# Tuning a minibinder against a ferric citrate binding protein

The target is the periplasmic component of an ABC-type Fe3+-citrate transport system from Enterobacteriaceae: MKKIISALGLLIATAGSAFATTYPLTIENCGYKETFTKAPERVVALGQNTVEILLLLGLQDKVVASAFWPTKVLPQLAEQNKKVKTLTVEIPTLESILAQNPDFVPAQLPLLLGPESKVAKREDLATVGVNSYMSPGMCATKKGVWRYVRQPPEALGYDLPL

The starting design is an 86-residue minibinder: SPEVLMYAILYVFQYAMSEDDMDELSDLLMDAVDNGKSKKEIKKIARDFVEERFGSVEKAIDKVLKNMRKSGDVAYTKEDILSLVN

Backbone model:
């Protein structure tokens, strides 16, 4: 069983924690170098699993908006999700994302972020000072788009030992 | 949109289908979306696929609901799932 301890969650954690993150922080993610000058504070999360991972980690206060919700929110996350504005359940536009004044845009679907995206290219976000992150599962093309769809609750590991 | 519908169908029916069946269904629905098929056409493709594998949509939905409850996903009713293929 894989525990869902996401690098995404570590990137959003504040520098004031016991982990003492040093900035600037450069990471390589799906072949793209991202340099963070500070902890993200205005996250627009793309894709239901991306949002749900952030909710499971208790990071809803950092998430100013979400988009692309093909299914119902897990009942266990419904209260936390009330704090996150949903831009659309559909595929968002780049304009609608940028209108939220984000400093960070994570995604889990190639459709939503990256070179094949209908929404956002990482270079375009970088041009306006917005960091991005592609879920590592997106780095290599997988057969069957269903493998990118929202993961079942047990695959998200929302009762993780910490 | 047809893409959102496709992902909803794939999420729901993964609870009842093998990985091989899901790969086939995924390819069929993605091809339909890429060719500009309507939501009605996407629902028909999914319904036909499910009927072929299970003998009836109702049998497939019952298995989905059983497995969803086992995994902790209790947000769905039978009506919700039926609406994805009707």
């Amino acid at each position: 069983m894989k525990k869902i301890i996401s690098a995404l969650g570590l990137l959003i954690a504040t520098a004031g924690s016991a982990f003492a993150t040093t900035y600037p922080l450069t990471i390589e993610n799906c072949g793209y170098k991202e340099t963070f000058t500070k902890a993200p504070e205005r996250v627009v999360a793309l894709g239901q699993n991306t949002v749900e991972i952030l909710l499971l980690l208790g990071l809803q206060d950092k998430v100013v908006a979400s988009a692309f919700w093909p299914t119902k929110v897990l009942p266990q996350l419904a209260e936390q999700n009330k704090k996150v504005k949903t831009l659309t359940v559909e595929i968002p536009t780049l304009e609608s994302i940028l209108a939220q004044n984000p400093d960070f845009v994570p995604a889990q679907l190639p459709l939503l972020l990256g070179p094949e995206s209908k929404v956002a290219k990482r270079e375009d976000l970088a041009t306006v000072g917005v960091n991005s992150y592609m879920s590592p599962g997106m780095c290599a093309t997988k057969k069957g788009v269903w493998r990118y769809v929202r993961q079942p609750p047990e695959a998200l590991g929302y009762d993780l030992p910490l | 949109s047809p893409e959102v519908l496709m992902y909803a169908i794939l999420y729901v029916f993964q609870y009842a289908m093998s990985e091989d069946d899901m790969d086939e269904l995924s390819d069929l629905l993605m091809d339909a979306v890429d060719n500009g098929k309507s939501k009605k056409e996407i629902k028909k493709i999914a319904r036909d696929f499910v009927e072929e594998r299970f003998g009836s949509v109702e049998k497939a939905i019952d298995k989905v609901l059983k497995n969803m409850r086992k995994s902790g996903d209790v947000a769905y009713t039978k009506e919700d799932i039926l609406s994805l293929v009707n």

The binder's first helix lies along target F68, P70, V149 and R150, with the chain's tip at E90. Its second helix faces target W146 and R147, and a later loop reaches K72 and P153. All structures and outcomes here come from computation, and none has been measured. Each mutant is compared with the working design, which changes only when a mutant improves on it.

1. S1K changes the binder's first residue, a serine that hydrogen-bonds to target E90 through both backbone and side chain. Does this mutant bind more or less avidly? Result: about equally, by prediction. K1 keeps only the backbone bond and forms no salt bridge, so the serine's side-chain bond seems dispensable.

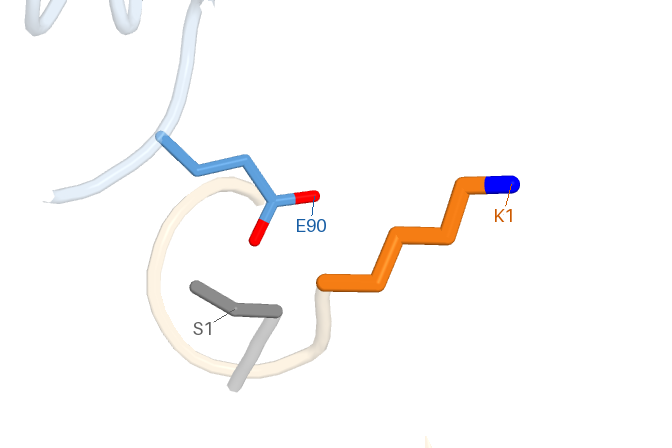
S1K beside target E90, with the old side chain gray, the new one orange and target residues blue. The close-ups each come from a single predicted structure, whose polar contacts are dashed; the text follows the consensus of the predictions, so the two can differ.

2. E19D and S26E alter two helix 2 residues that rest on target W146, with E19 also forming a salt bridge to R147. Does the pair compromise binding? Result: no, it is predicted to roughly match the working design. D19 keeps both contacts, and E26 hydrogen-bonds to the target backbone from G144 to W146. Binder contacts with target P152 and P153 disappear, possibly offsetting the new bonds.

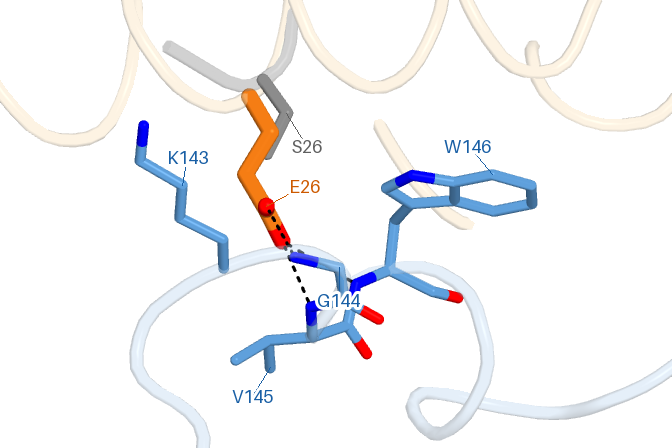
S26E with target K143, G144, V145 and W146.

3. E19S removes the charge from the glutamate that touches target W146 and R147. What is the net effect on binding? Result: essentially none is predicted. S19 still touches W146 but loses the salt bridge, perhaps cheaply because binder D23 also pairs with R147.

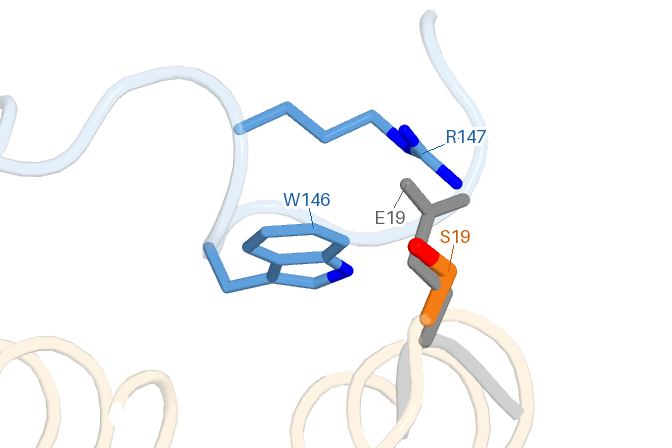
E19S with target W146 and R147.

4. S1D puts an acid in place of the serine bonded to target E90. Is this a gain or a loss? Result: seemingly a wash, in the model. Both hydrogen bonds go, and D1 sits near a like charge. An exposed chain end may simply tolerate either charge.

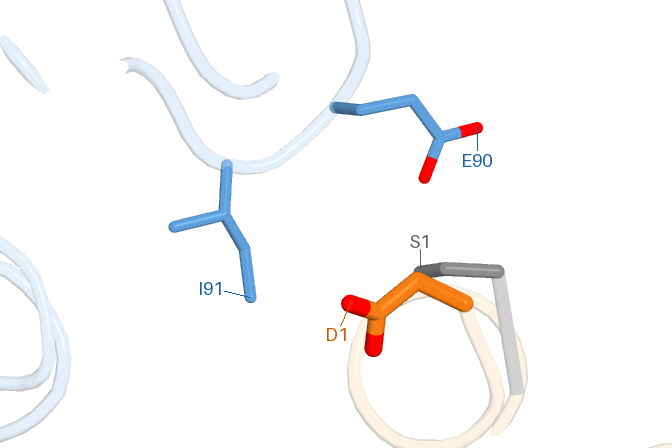
S1D with target E90 and I91.

5. E19T replaces the glutamate at target W146 and R147, while G72A changes a loop glycine that only grazes target Q76 and P153. Tighter or looser? Result: neither, really, as modelled. T19 retains the W146 contact and A72 merely brushes Q76. Again the salt bridge at position 19 looks optional, and the starting design stays in place.

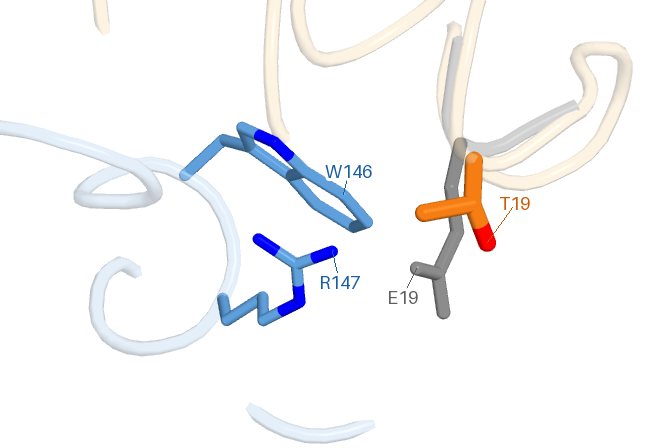
E19T with target W146 and R147.

6. M30Q replaces a helix 2 methionine lying against target V145, and D73E lengthens a loop acid that pairs with target R150 and touches P153. Is binding more or less avid? Result: more avid, by prediction, and both mutations enter the working design. Q30 has no consistent target contact, while E73 keeps just the salt bridge. The longer acid might reach R150 more comfortably, but the contacts don't explain the gain, and neither mutation can be credited alone.

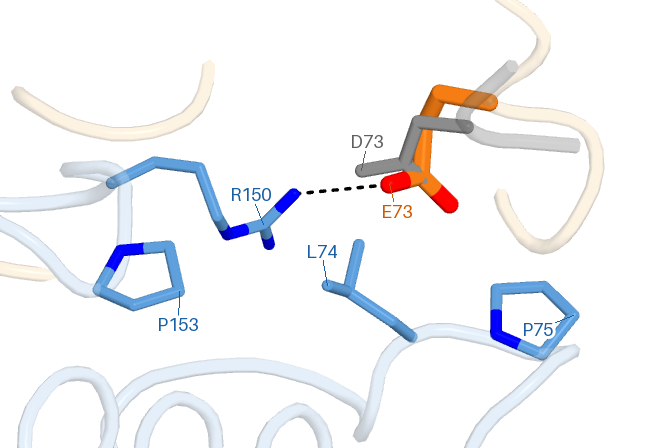
D73E with target L74, P75, R150 and P153.

7. Y11Q replaces a helix 1 tyrosine that sits against target T71, V149 and R150 and hydrogen-bonds to R150. Does it compromise binding? Result: no, it is a predicted improvement and joins the working design. Q11 touches the same three residues but hydrogen-bonds to target Q48 and T71 instead. Elsewhere, binder S71 gains a bond to target E154. The aromatic ring may have been too bulky for this spot.

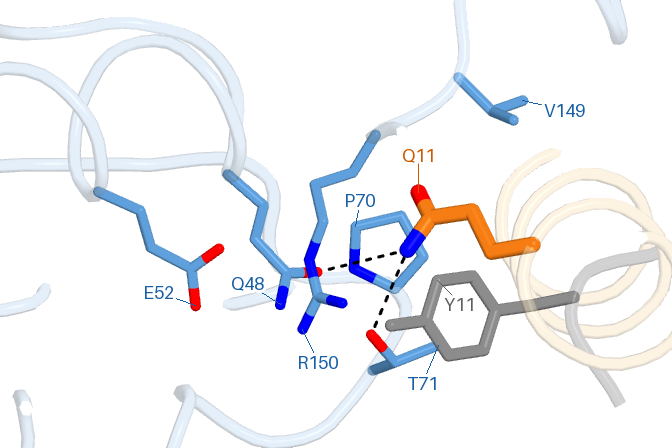
Y11Q with target Q48, T71, V149 and R150.

8. S71A removes the helix 4 hydroxyl that bonds to target E154. What is the net effect? Result: a net loss in predicted binding. A71 makes no lasting contact, and binder Q14 loses a bond to the backbone of target R150. The hydroxyl probably helps anchor this edge of the interface.

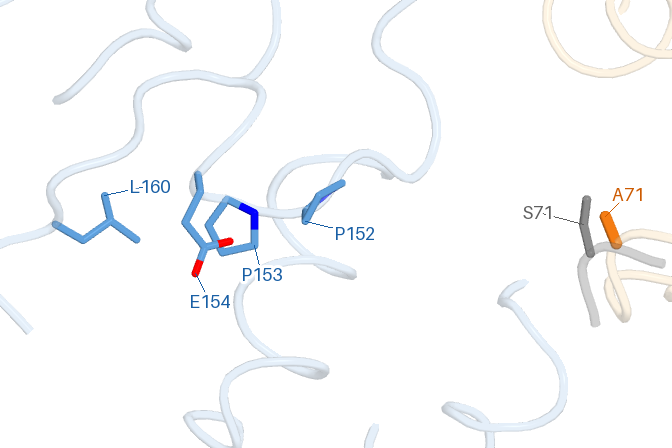
S71A with target P152, P153 and E154.

9. S26R replaces a serine that touches target W146 and bonds to the backbone of V145 and W146, while E73I replaces the acid paired with target R150. Gain or loss? Result: a large computed loss. R26 lies against target K142, K143 and V145, and I73 touches L74 with no salt bridge. Placing arginine among lysines and leaving R150 without its acid could each be costly.

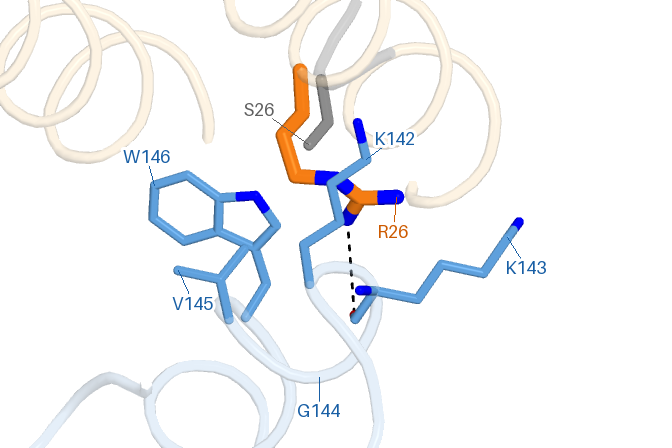
S26R with target K142 through W146.

10. V74K changes a loop valine resting on target P75. Tighter or looser? Result: looser, in the prediction. K74 hardly reaches P75, and several more distant contacts vanish. A compact hydrophobic side chain probably suits the proline ring better than a flexible, charged one.

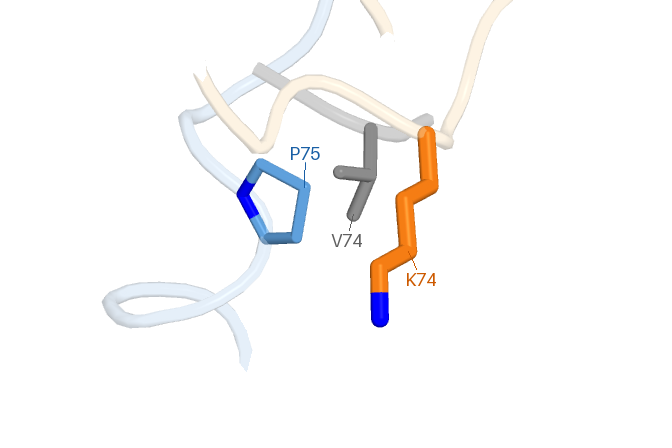
V74K beside target P75.

11. V4L enlarges a helix 1 valine set against target F68, P70 and E90. Q11A trims the glutamine that bonds to target Q48 and T71 and touches V149 and R150. Is binding more or less avid? Result: far more avid, by prediction, and the working design takes both. L4 keeps the valine's partners, while A11 makes only glancing contact. Binder Y15 now bonds to target R150, D27 pairs with K143, and Q30 touches K142. Leucine may fill its patch better and alanine may let the helix settle, though their contributions can't be separated.

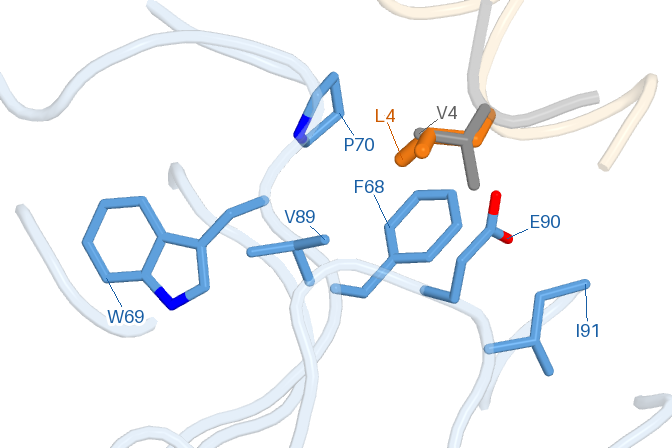
V4L with target F68, P70, E90 and I91.

12. Q14A shortens a helix 1 glutamine that touches target W146 and P152 and bonds to the R150 backbone. D23T replaces the helix 2 acid that bonds to W146 and pairs with R147. Does this compromise binding? Result: yes, severely, in the model. A14 only rests on R150, T23 scarcely reaches its old partners, and binder Y15 loses its contacts. Removing polar links on both sides of W146 is the likely cause.

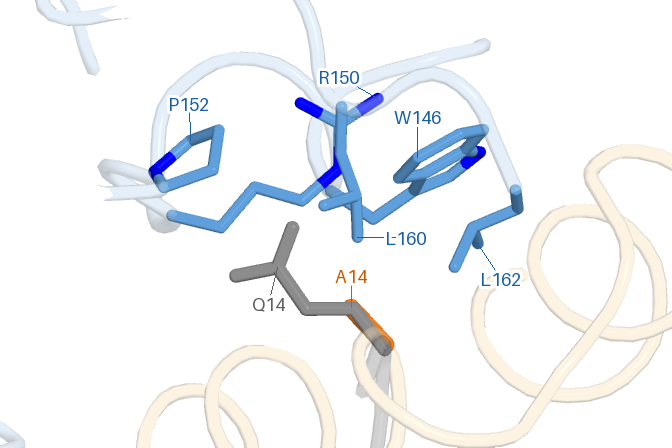
Q14A with target W146, R150 and P152.

13. F54V changes a helix 3 residue with no regular target contact. It comes with S71A, at a serine that now touches target P153 and bonds to E154 and, through its backbone, Q76. What is the net effect? Result: a predicted net loss. V54 stays away from the target and A71 keeps only P153. This echoes S71A alone, although F54V could also affect the binder's fold.

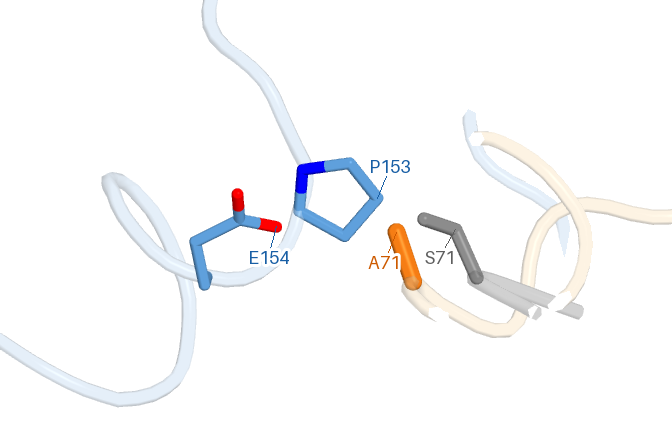
S71A with target P153 and E154.

14. Q14R puts a longer, positive side chain in place of the glutamine contacting target W146, P152 and the R150 backbone. Gain or loss? Result: seemingly a loss, as computed. R14 keeps those contacts and adds a bond to the W146 backbone, but binder Y15 loses its bond to R150. Arginine may be unwelcome so near target R147 and R150.

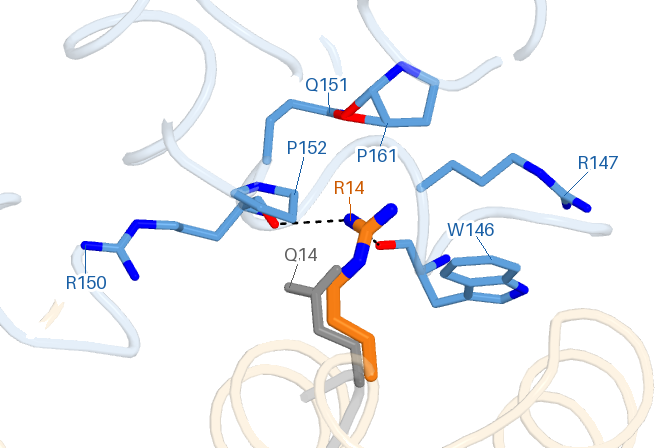
Q14R with target W146, R147, R150 and P152.

15. S71N replaces the serine contacting target Q76, P153 and E154, and E73L replaces the acid that touches P75 and pairs with R150. Tighter or looser? Result: much looser, by prediction. N71 has no persistent contact, and L73 touches only target L74. Two neighboring polar anchors seem to go at once. Both mutants with a hydrophobic residue at 73 fare badly, though each carries a second mutation.

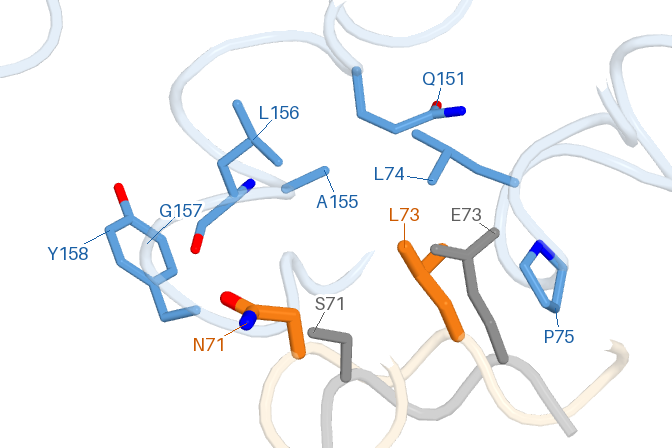
E73L and S71N with target L74, P75, Q151 and A155 through Y158.

16. L4E puts a charge in place of the leucine on target F68, P70 and E90, while L10F enlarges a helix 1 residue on target W146. Is binding more or less avid? Result: far less avid, in the prediction. F10 still touches W146, but E4 leaves F68 and P70 and lies near the like-charged E90, despite bonding to the I91 backbone. Lost hydrophobic contact and repulsion are plausible causes, though F10 may share the blame.

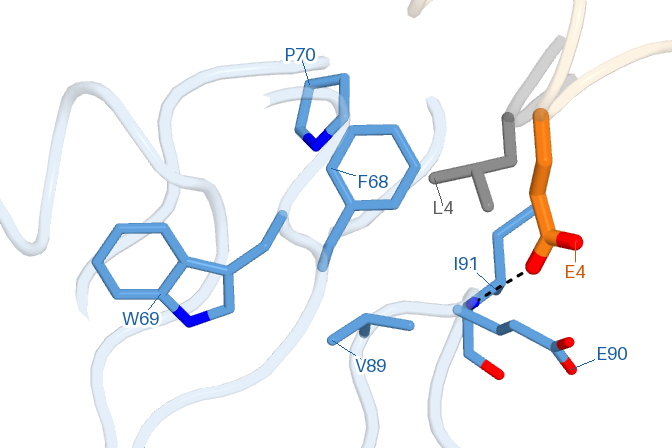
L4E with target F68, P70, E90 and I91.

17. L4F and A8Y put aromatic rings at two helix 1 positions touching target P70, with L4 also meeting F68 and E90. Does this compromise binding? Result: yes, heavily, as modelled. F4 adds target W69 and V89 and Y8 stays on P70, but binder Y7 loses P70 and V145. The combined bulk may push the helix out of position.

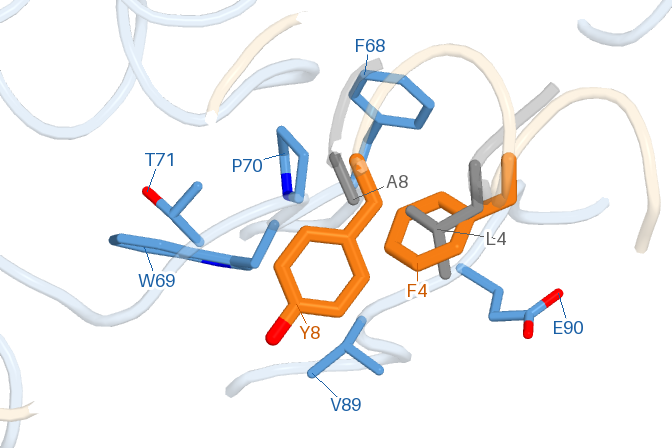
L4F and A8Y with target F68, W69, P70, V89 and E90.

The best design overall is mutant 11, which differs from the start by V4L, Y11A, M30Q and D73E. It is predicted to bind far better than the starting design, with a confidently modelled interface: SPELLMYAILAVFQYAMSEDDMDELSDLLQDAVDNGKSKKEIKKIARDFVEERFGSVEKAIDKVLKNMRKSGEVAYTKEDILSLVN

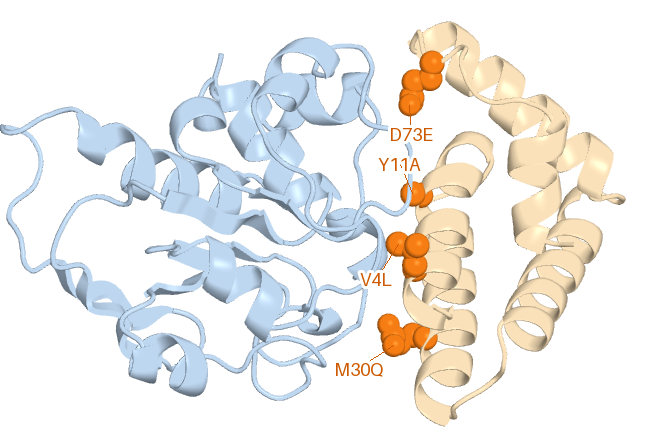
The final complex, with the target pale blue, the binder pale orange and the side chains that differ from the start as orange spheres.

So what does this target want? The predictions favor a close-fitting first helix, with leucine at binder position 4, Y7 and a small A8 over target F68 and P70, and something smaller than tyrosine at 11. Binder L10, Q14, M22, D23 and S26 surround target W146, with neutral glutamine preferred over arginine at 14. Acids at 23, 27, 34, 73 and 80 meet target R147, K143, K142, R150 and K72, respectively, while Y15 also bonds to R150. Serine at 71 and valine at 74 help hold the far edge.

Binder positions 1 and 19 tolerate every substitution tried. The predictions argue against positive charge at 14 or 74 and against removing the hydroxyl at 71. With less certainty, because these mutations came in pairs, they also disfavor arginine at 26, losing the acids at 23 or 73, an acid at 4, and aromatic bulk at 4 and 8.